Q: The target is a HEPN domain-containing protein: MKKNREEALRWLDQAEYDLESAKRNYENEIYAYACFMCEQSAQKTLKAYLYFKGERYIWEHSIQKLVEKCKNYDEEITKFLTTGAILDKYYLTTRYPDAIAPPAVPYQSFTRKEAEEAIHLTSELFLFVKNKIIV

The starting minibinder is: GMSEEERQKQVAIFTSMYNILISDAEADIKLVEKILAKLAGSGNEEEIAEFQKRLADVKALKAEFEAGKAAL

This is the structural model for those sequences.
Amino acid sequence: MKKNREEALRWLDQAEYDLESAKRNYENEIYAYACFMCEQSAQKTLKAYLYFKGERYIWEHSIQKLVEKCKNYDEEITKFLTTGAILDKYYLTTRYPDAIAPPAVPYQSFTRKEAEEAIHLTSELFLFVKNKIIV
Amino acid sequence: GMSEEERQKQVAIFTSMYNILISDAEADIKLVEKILAKLAGSGNEEEIAEFQKRLADVKALKAEFEAGKAAL
Repeated sequence: MKKNREEALRWLDQAEYDLESAKRNYENEIYAYACFMCEQSAQKTLKAYLYFKGERYIWEHSIQKLVEKCKNYDEEITKFLTTGAILDKYYLTTRYPDAIAPPAVPYQSFTRKEAEEAIHLTSELFLFVKNKIIV
Repeated sequence: GMSEEERQKQVAIFTSMYNILISDAEADIKLVEKILAKLAGSGNEEEIAEFQKRLADVKALKAEFEAGKAAL
């Protein structure tokens, strides 16, 4: 229990750092990196929640699937399933199916609106989980 | 229409993203290796096989990110 909380807080701190990085990159108009850091932050946020609940060795990278795992502990978190679907598209592994021809840099169209949405959705998720762990 | 300057900026951004993913995979590899070392000689063959498969999967994921980075 005490070890679970300490592990959760470490992951939550990393998630907060990533979210702050996303905001800085958004301000510098680096929208691809902002979206990526939101995906990273959301992933770590949900891992923090699962570690808080006593899970170990969380290997899942899909935010939507991580929300589904959290649902077993808290049905309210299902309101973030759509958030998961949106943010999952910013995880680079899904961007390199066999159809992408090497050695070309994959075309990535990241807009200001996509980064704004990603930051908003990630911030809501982060605050929700933080309130479950800390407050 | 992307200029060479813009292309180099995109390469730098995606290189940074791949480096993060590679570093995360390396941390997972170290964790799984530590678990396997603790399980060595335990006789728990099913659990050992499970983590051996996880190790292979994470190494493959790391190689995928390395290939993506190299293709930039």

Where do they meet?

A: The binder's first helix runs along target Tyr33, Phe36 and Leu92 toward the loop carrying Tyr57 and Trp59. Its second helix meets that loop and target Tyr91 and Thr93. All structures and binding changes here are computed, and none is confirmed by measurement.

Q: Is the binder mutant I13Q, S16Y, M17I, F51T tighter or looser than its parent sequence?

A: Far looser, by prediction, with no reliable placement on the target. Ile13, Met17 and Phe51 originally cover target Tyr33, Phe36 and Tyr57, so losing nonpolar contact is a plausible cause.

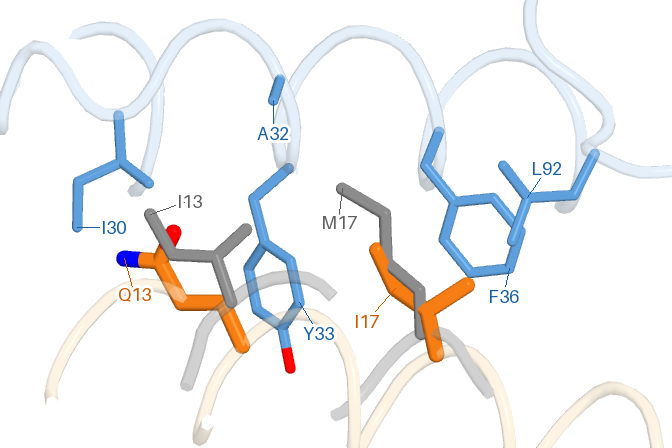
M17I and I13Q near target Ile30, Tyr33 and Phe36, with old side chains gray, new ones orange and target residues blue. These views use one predicted model apiece and draw its polar contacts as dashes; the text counts only contacts that most of the models share.

Q: Would F14L, R54K, E64Y be worth keeping?

A: No, predicted binding declines. Leucine loses the hold of Phe14 on target Leu92 and Phe110, and the binder shifts. Lys54 still meets target Trp59, while Tyr64 only grazes the surface.

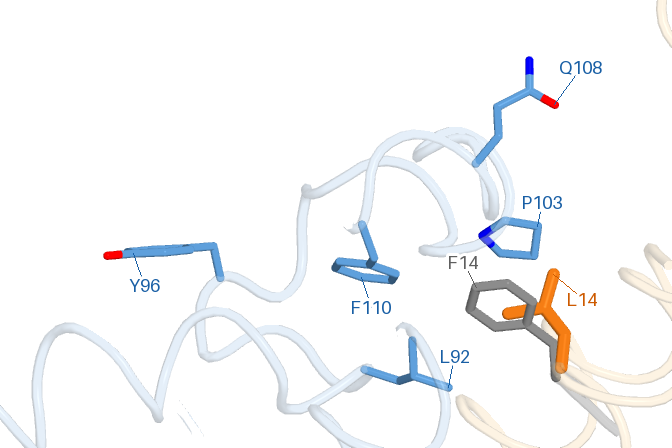
F14L near target Leu92, Tyr96 and Phe110.

Q: Are F14T, M17G, I35V tolerated?

A: No, predicted affinity falls sharply, and no dependable complex forms. Two large groups leave target Leu92, and glycine may also destabilize the first helix.

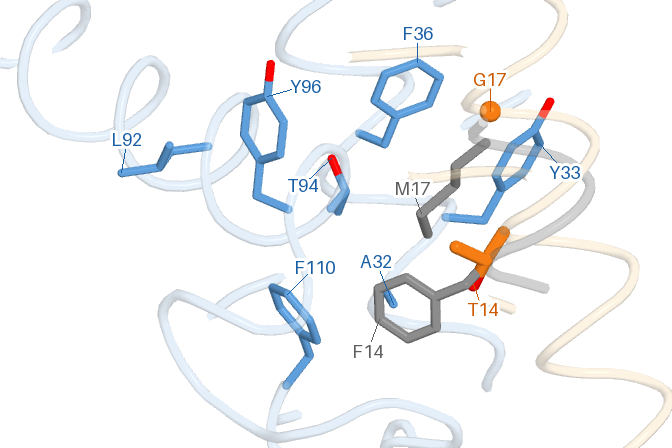
F14T and M17G near target Tyr33, Phe36 and Leu92.

Q: Which way would R7K, I13V, D28K, E64I move binding?

A: Downward, in the model. Val13 still touches target Ile30 and Tyr33, but Lys28 brings a positive charge near target Lys47, probably causing repulsion.

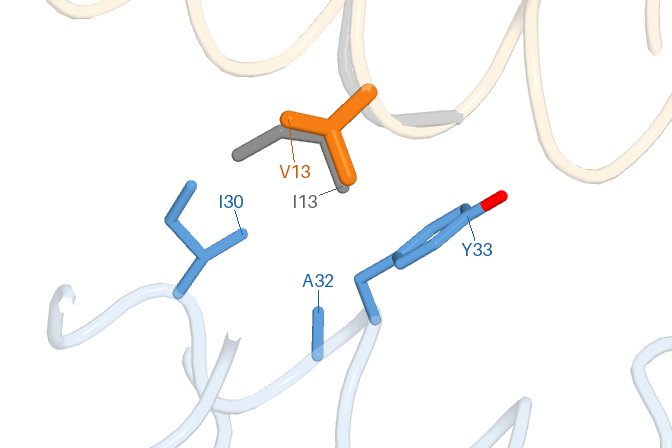
I13V near target Ile30, Ala32 and Tyr33.

Q: Do F51I, R54M, E64K, A71S give better affinity?

A: No, poorer predicted affinity. Position 51 leaves target Tyr57 and gains nothing in exchange, which may be the cost. Met54 stays against target Trp59, while Lys64 and Ser71 make only glancing contact.

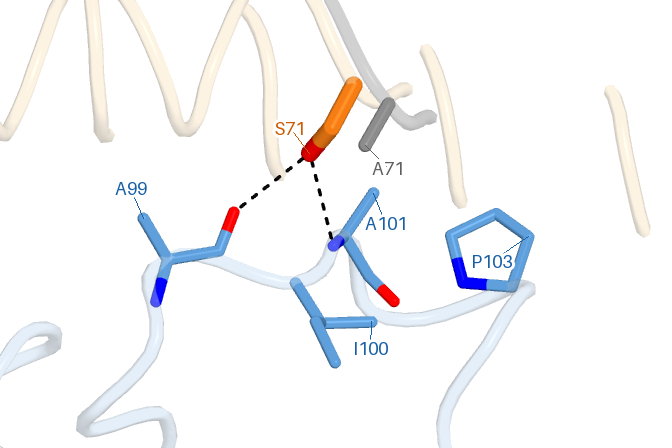
A71S near target Ala99, Ile100 and Ala101.

Q: Is the I35V, R54V, E64K, F65H mutant tighter or looser?

A: Tighter, as predicted, and it becomes the parent sequence. His65 keeps a ring against target Tyr91 and hydrogen-bonds to both Tyr91 and Thr93, which the phenylalanine ring cannot do. Lys64 settles against target Thr93, and the valines preserve the Tyr57 and Trp59 contacts. The new bonds may help, though no edit is isolated.

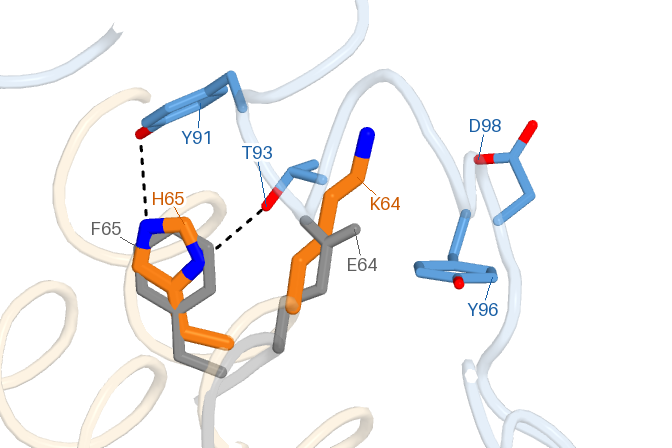
F65H and E64K near target Tyr91 and Thr93.

Q: Would K38E, F51I, V58K be worth adopting?

A: Yes, predicted binding improves, making this the new parent sequence. Glu38, at a previously unengaged position, forms a salt bridge with target Arg56 and a hydrogen bond to Tyr57. Lys58 lies along target Trp59 and bonds to its backbone. Ile51 trades Tyr57 for Trp59, which binder Val35 also reaches. These gains apparently outweigh lost contacts with target His61 and Pro106.

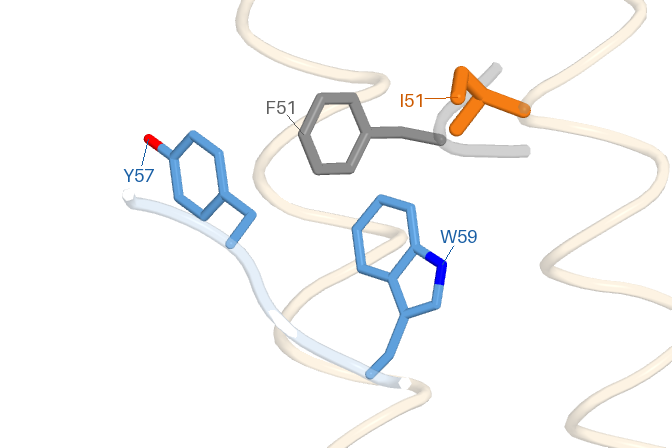
F51I near target Tyr57 and Trp59.

Q: Does this parent sequence tolerate S16Y, M17I, L31V?

A: No, much of the predicted affinity is lost. Tyr16 gains contact with target Tyr33, but Ile17, shorter and branched, misses Leu92. Binder His65 also loses its bond to target Thr93.

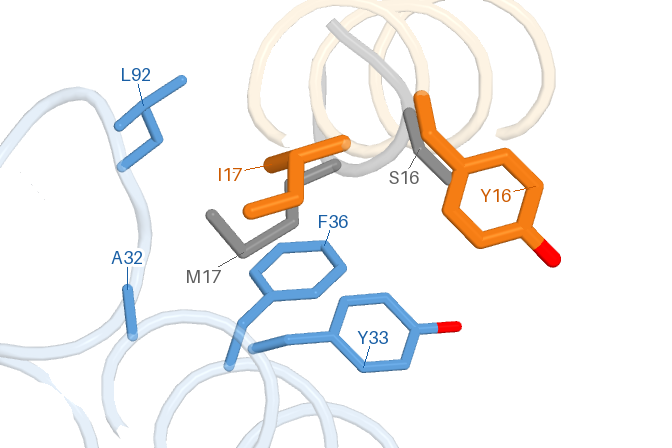
M17I and S16Y near target Tyr33, Phe36 and Leu92.

Q: In what direction would Q10W, M17F, K58R, L72V move binding?

A: Steeply downward, by prediction. Trp10 gains target Val105 and Tyr107, but Phe17 loses Tyr33, and Arg58 keeps only the backbone bond to Trp59. A rigid ring may fit position 17 less well than flexible methionine.

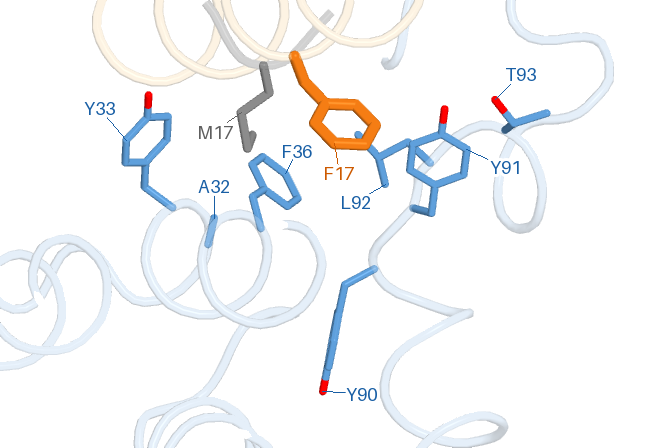
M17F near target Tyr33, Phe36 and Leu92.

Q: Do M2W, M17L, K64S, A71I improve affinity?

A: No, predicted affinity is far poorer. Leu17 misses target Leu92, Ser64 leaves Thr93, and binder His65 lets go of Tyr91. New peripheral contacts from Trp2 and Ile71 apparently cannot compensate.

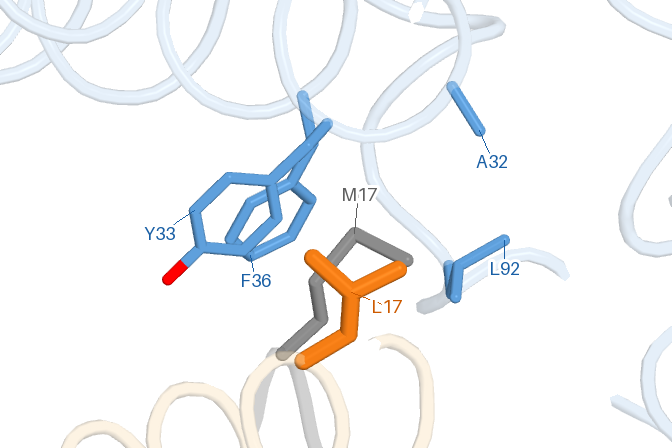
M17L near target Tyr33, Phe36 and Leu92.

Q: Is the R7S, V35T, A71E mutant tighter or looser?

A: Looser, in the model. Threonine matches valine in size but is polar, and only brushes target Tyr57 and Trp59. Binder Ile51 loses Trp59 too, while positions 7 and 71 have little contact either way.

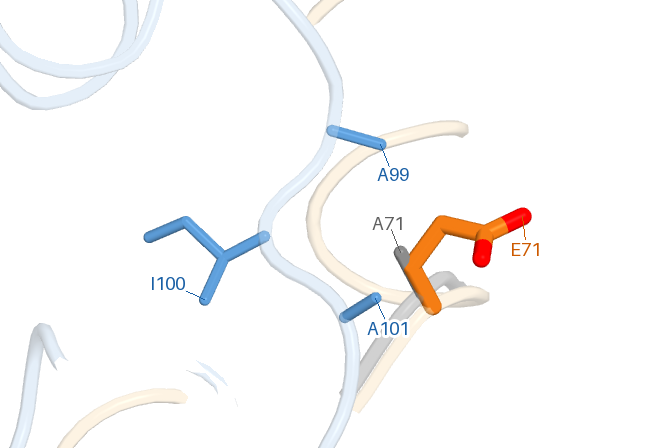
A71E near target Ala99, Ile100 and Ala101.

Q: Would F14W, M17I, D24Y, L72W be worth keeping?

A: No, predicted binding declines greatly, and the binder's placement becomes uncertain. Phe14 in the parent sequence nestles among target Ala32, Leu92, Tyr96 and Pro106. Tryptophan may be too bulky there, though Met17 is also gone.

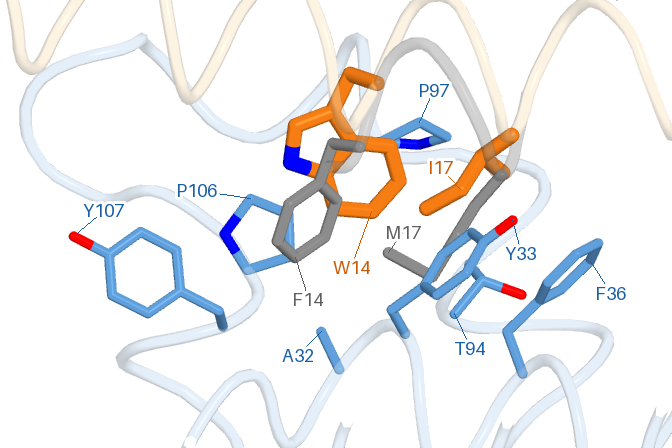
F14W and M17I near target Ala32, Tyr33, Phe36 and Pro106.

Q: Are M17A, V32T, V54E, A71E tolerated?

A: No, the predicted loss is large, with no trustworthy complex. Alanine is probably too short to span target Tyr33, Phe36 and Leu92, and two valines beside Trp59 turn polar or charged.

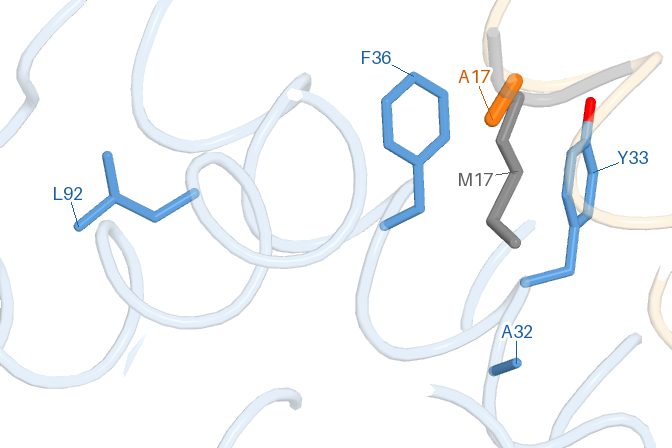
M17A near target Tyr33, Phe36 and Leu92.

Q: Which way would I13M, D24Q, V32L, A67D move binding?

A: Downward, by prediction, although Gln24 hydrogen-bonds to target Gln40 and Gln43, and Met13 trades Ile30 for Ala32 and Tyr107. Binder Phe14, Val35 and Lys64 each lose a contact, but these mixed changes do not clearly explain the decline.

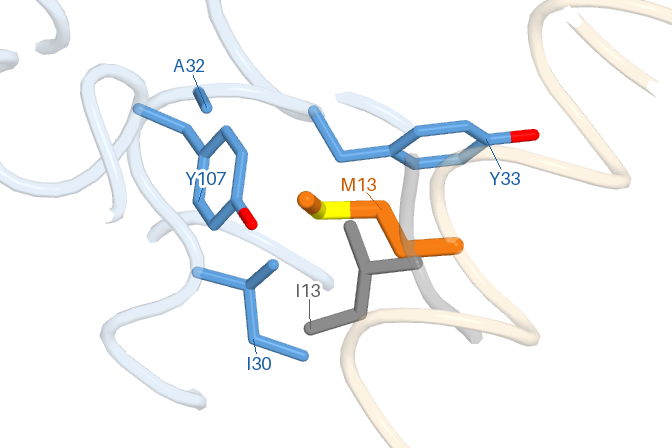
I13M near target Ile30, Ala32, Tyr33 and Tyr107.

Q: Do F14L, D24E, D28E, V32I give better affinity?

A: No, far poorer predicted affinity. The glutamates form salt bridges with target Lys44 and Lys47, yet Leu14 merely skims Leu92 and Tyr96, and binder Val35 and Ile51 leave Trp59. Charge pairing seems unable to replace that nonpolar fit.

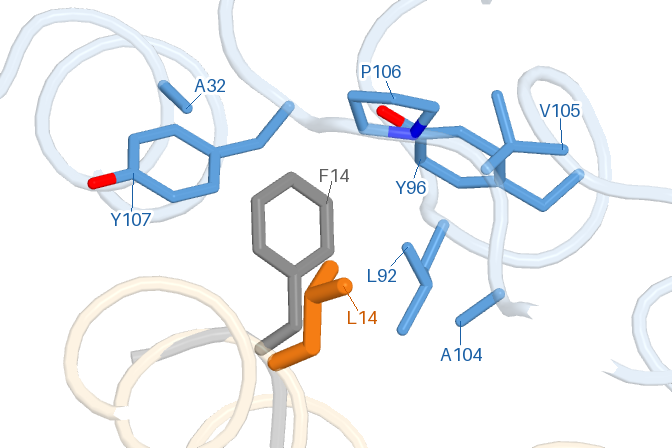
F14L near target Ala32, Leu92, Tyr96 and Pro106.

Q: Is the D28S, E38K, V54I, K64M mutant tighter or looser?

A: Looser, as computed. Lys38 keeps the bond to target Tyr57 but forfeits the Arg56 salt bridge, a likely cost. Ser28 hardly reaches target Trp59, while Ile54 and Met64 retain their contacts.

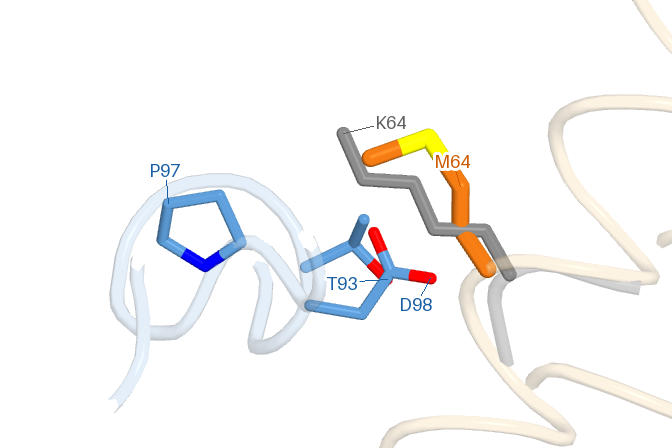
K64M near target Thr93, Pro97 and Asp98.

Q: Would F14L, I51F, A71I, L72T be worth adopting?

A: No, predicted binding drops sharply. Leu14 leaves the phenylalanine's pocket for target Tyr107, binder Met17 loses Leu92, and His65 loses its Tyr91 bond. Phe51 still meets target Trp59, so position 14 is the likelier cause.

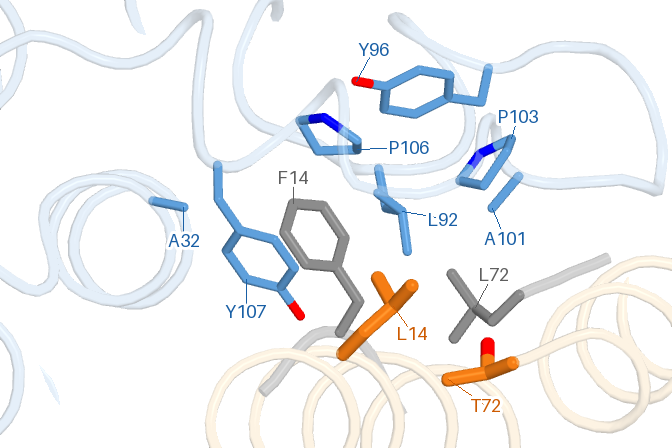
F14L and L72T near target Leu92, Tyr96, Pro103 and Tyr107.

Q: Are Y18R, L21F, V32A, L61R tolerated?

A: No, predicted affinity falls a long way. Arg18 gives up the tyrosine's contact with target Leu92. Phe21 keeps the leucine's partners, but the binder shifts, and its Ile13, Phe14 and Val35 each lose a contact.

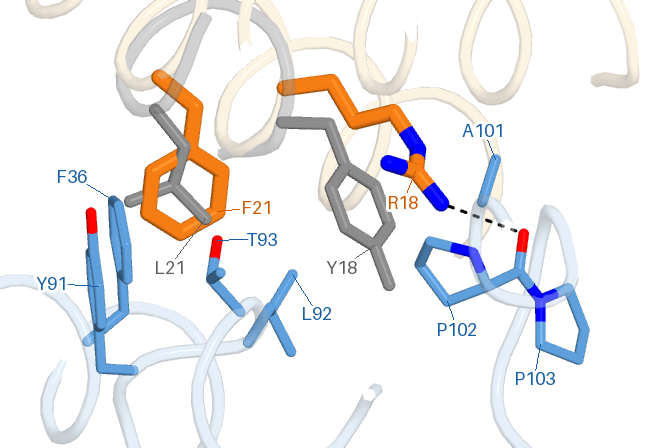
L21F and Y18R near target Phe36, Tyr91 and Leu92.

Q: In what direction would Y18K, I20L, D24S, L31K move binding?

A: Far downward, in the model. Lys18 bonds to the backbone of target Thr94 but leaves Leu92, as does binder Phe14. Leu20 keeps target Phe36, while Lys31 loses Tyr57. Both lysines put charge where uncharged side chains probably fit better.

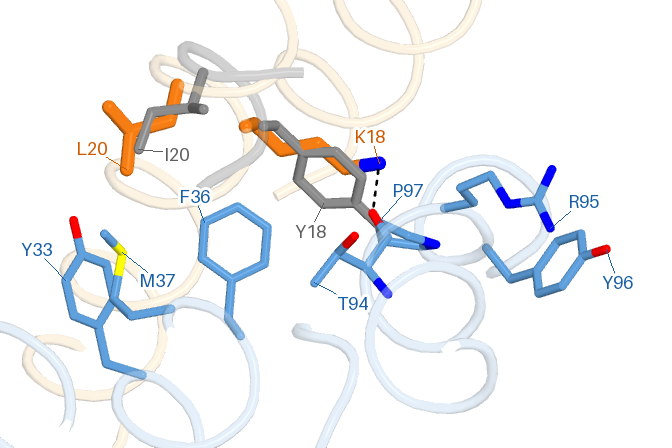
I20L and Y18K near target Phe36, Thr94 and Pro97.

Q: Which design is best overall?

A: The one carrying I35V, K38E, F51I, R54V, V58K, E64K and F65H, with a confidently modelled interface and far better predicted binding than the start: GMSEEERQKQVAIFTSMYNILISDAEADIKLVEKVLAELAGSGNEEEIAEIQKVLADKKALKAKHEAGKAAL

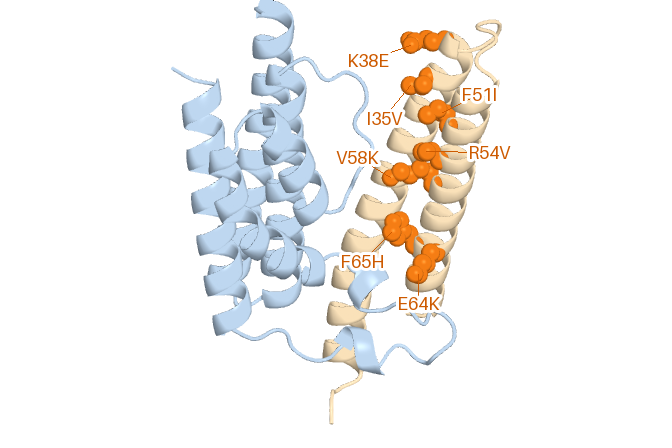
The final complex, with the target pale blue, the binder pale orange and side chains that differ from the start as orange spheres.

Q: What does this target want from a binder?

A: The predictions favor a largely nonpolar first helix, with Ile13, Phe14, Met17, Tyr18, Ile20 and Leu21 covering the patch around target Tyr33, Phe36 and Leu92. Every mutant replacing Phe14, Met17 or Tyr18 fares worse, although always with other edits present.

Around target Tyr57 and Trp59, they favor aliphatic side chains at binder positions 31, 32, 35, 51 and 54, flanked by Asp28. The preferred polar contacts pair binder Glu38 with target Arg56, Lys58 with the Trp59 backbone, and His65 with Tyr91 and Thr93, supported by Lys64.

They disfavor polar substitutions in either nonpolar patch, positive charge at binder positions 28 and 38, and trading central contacts for peripheral ones.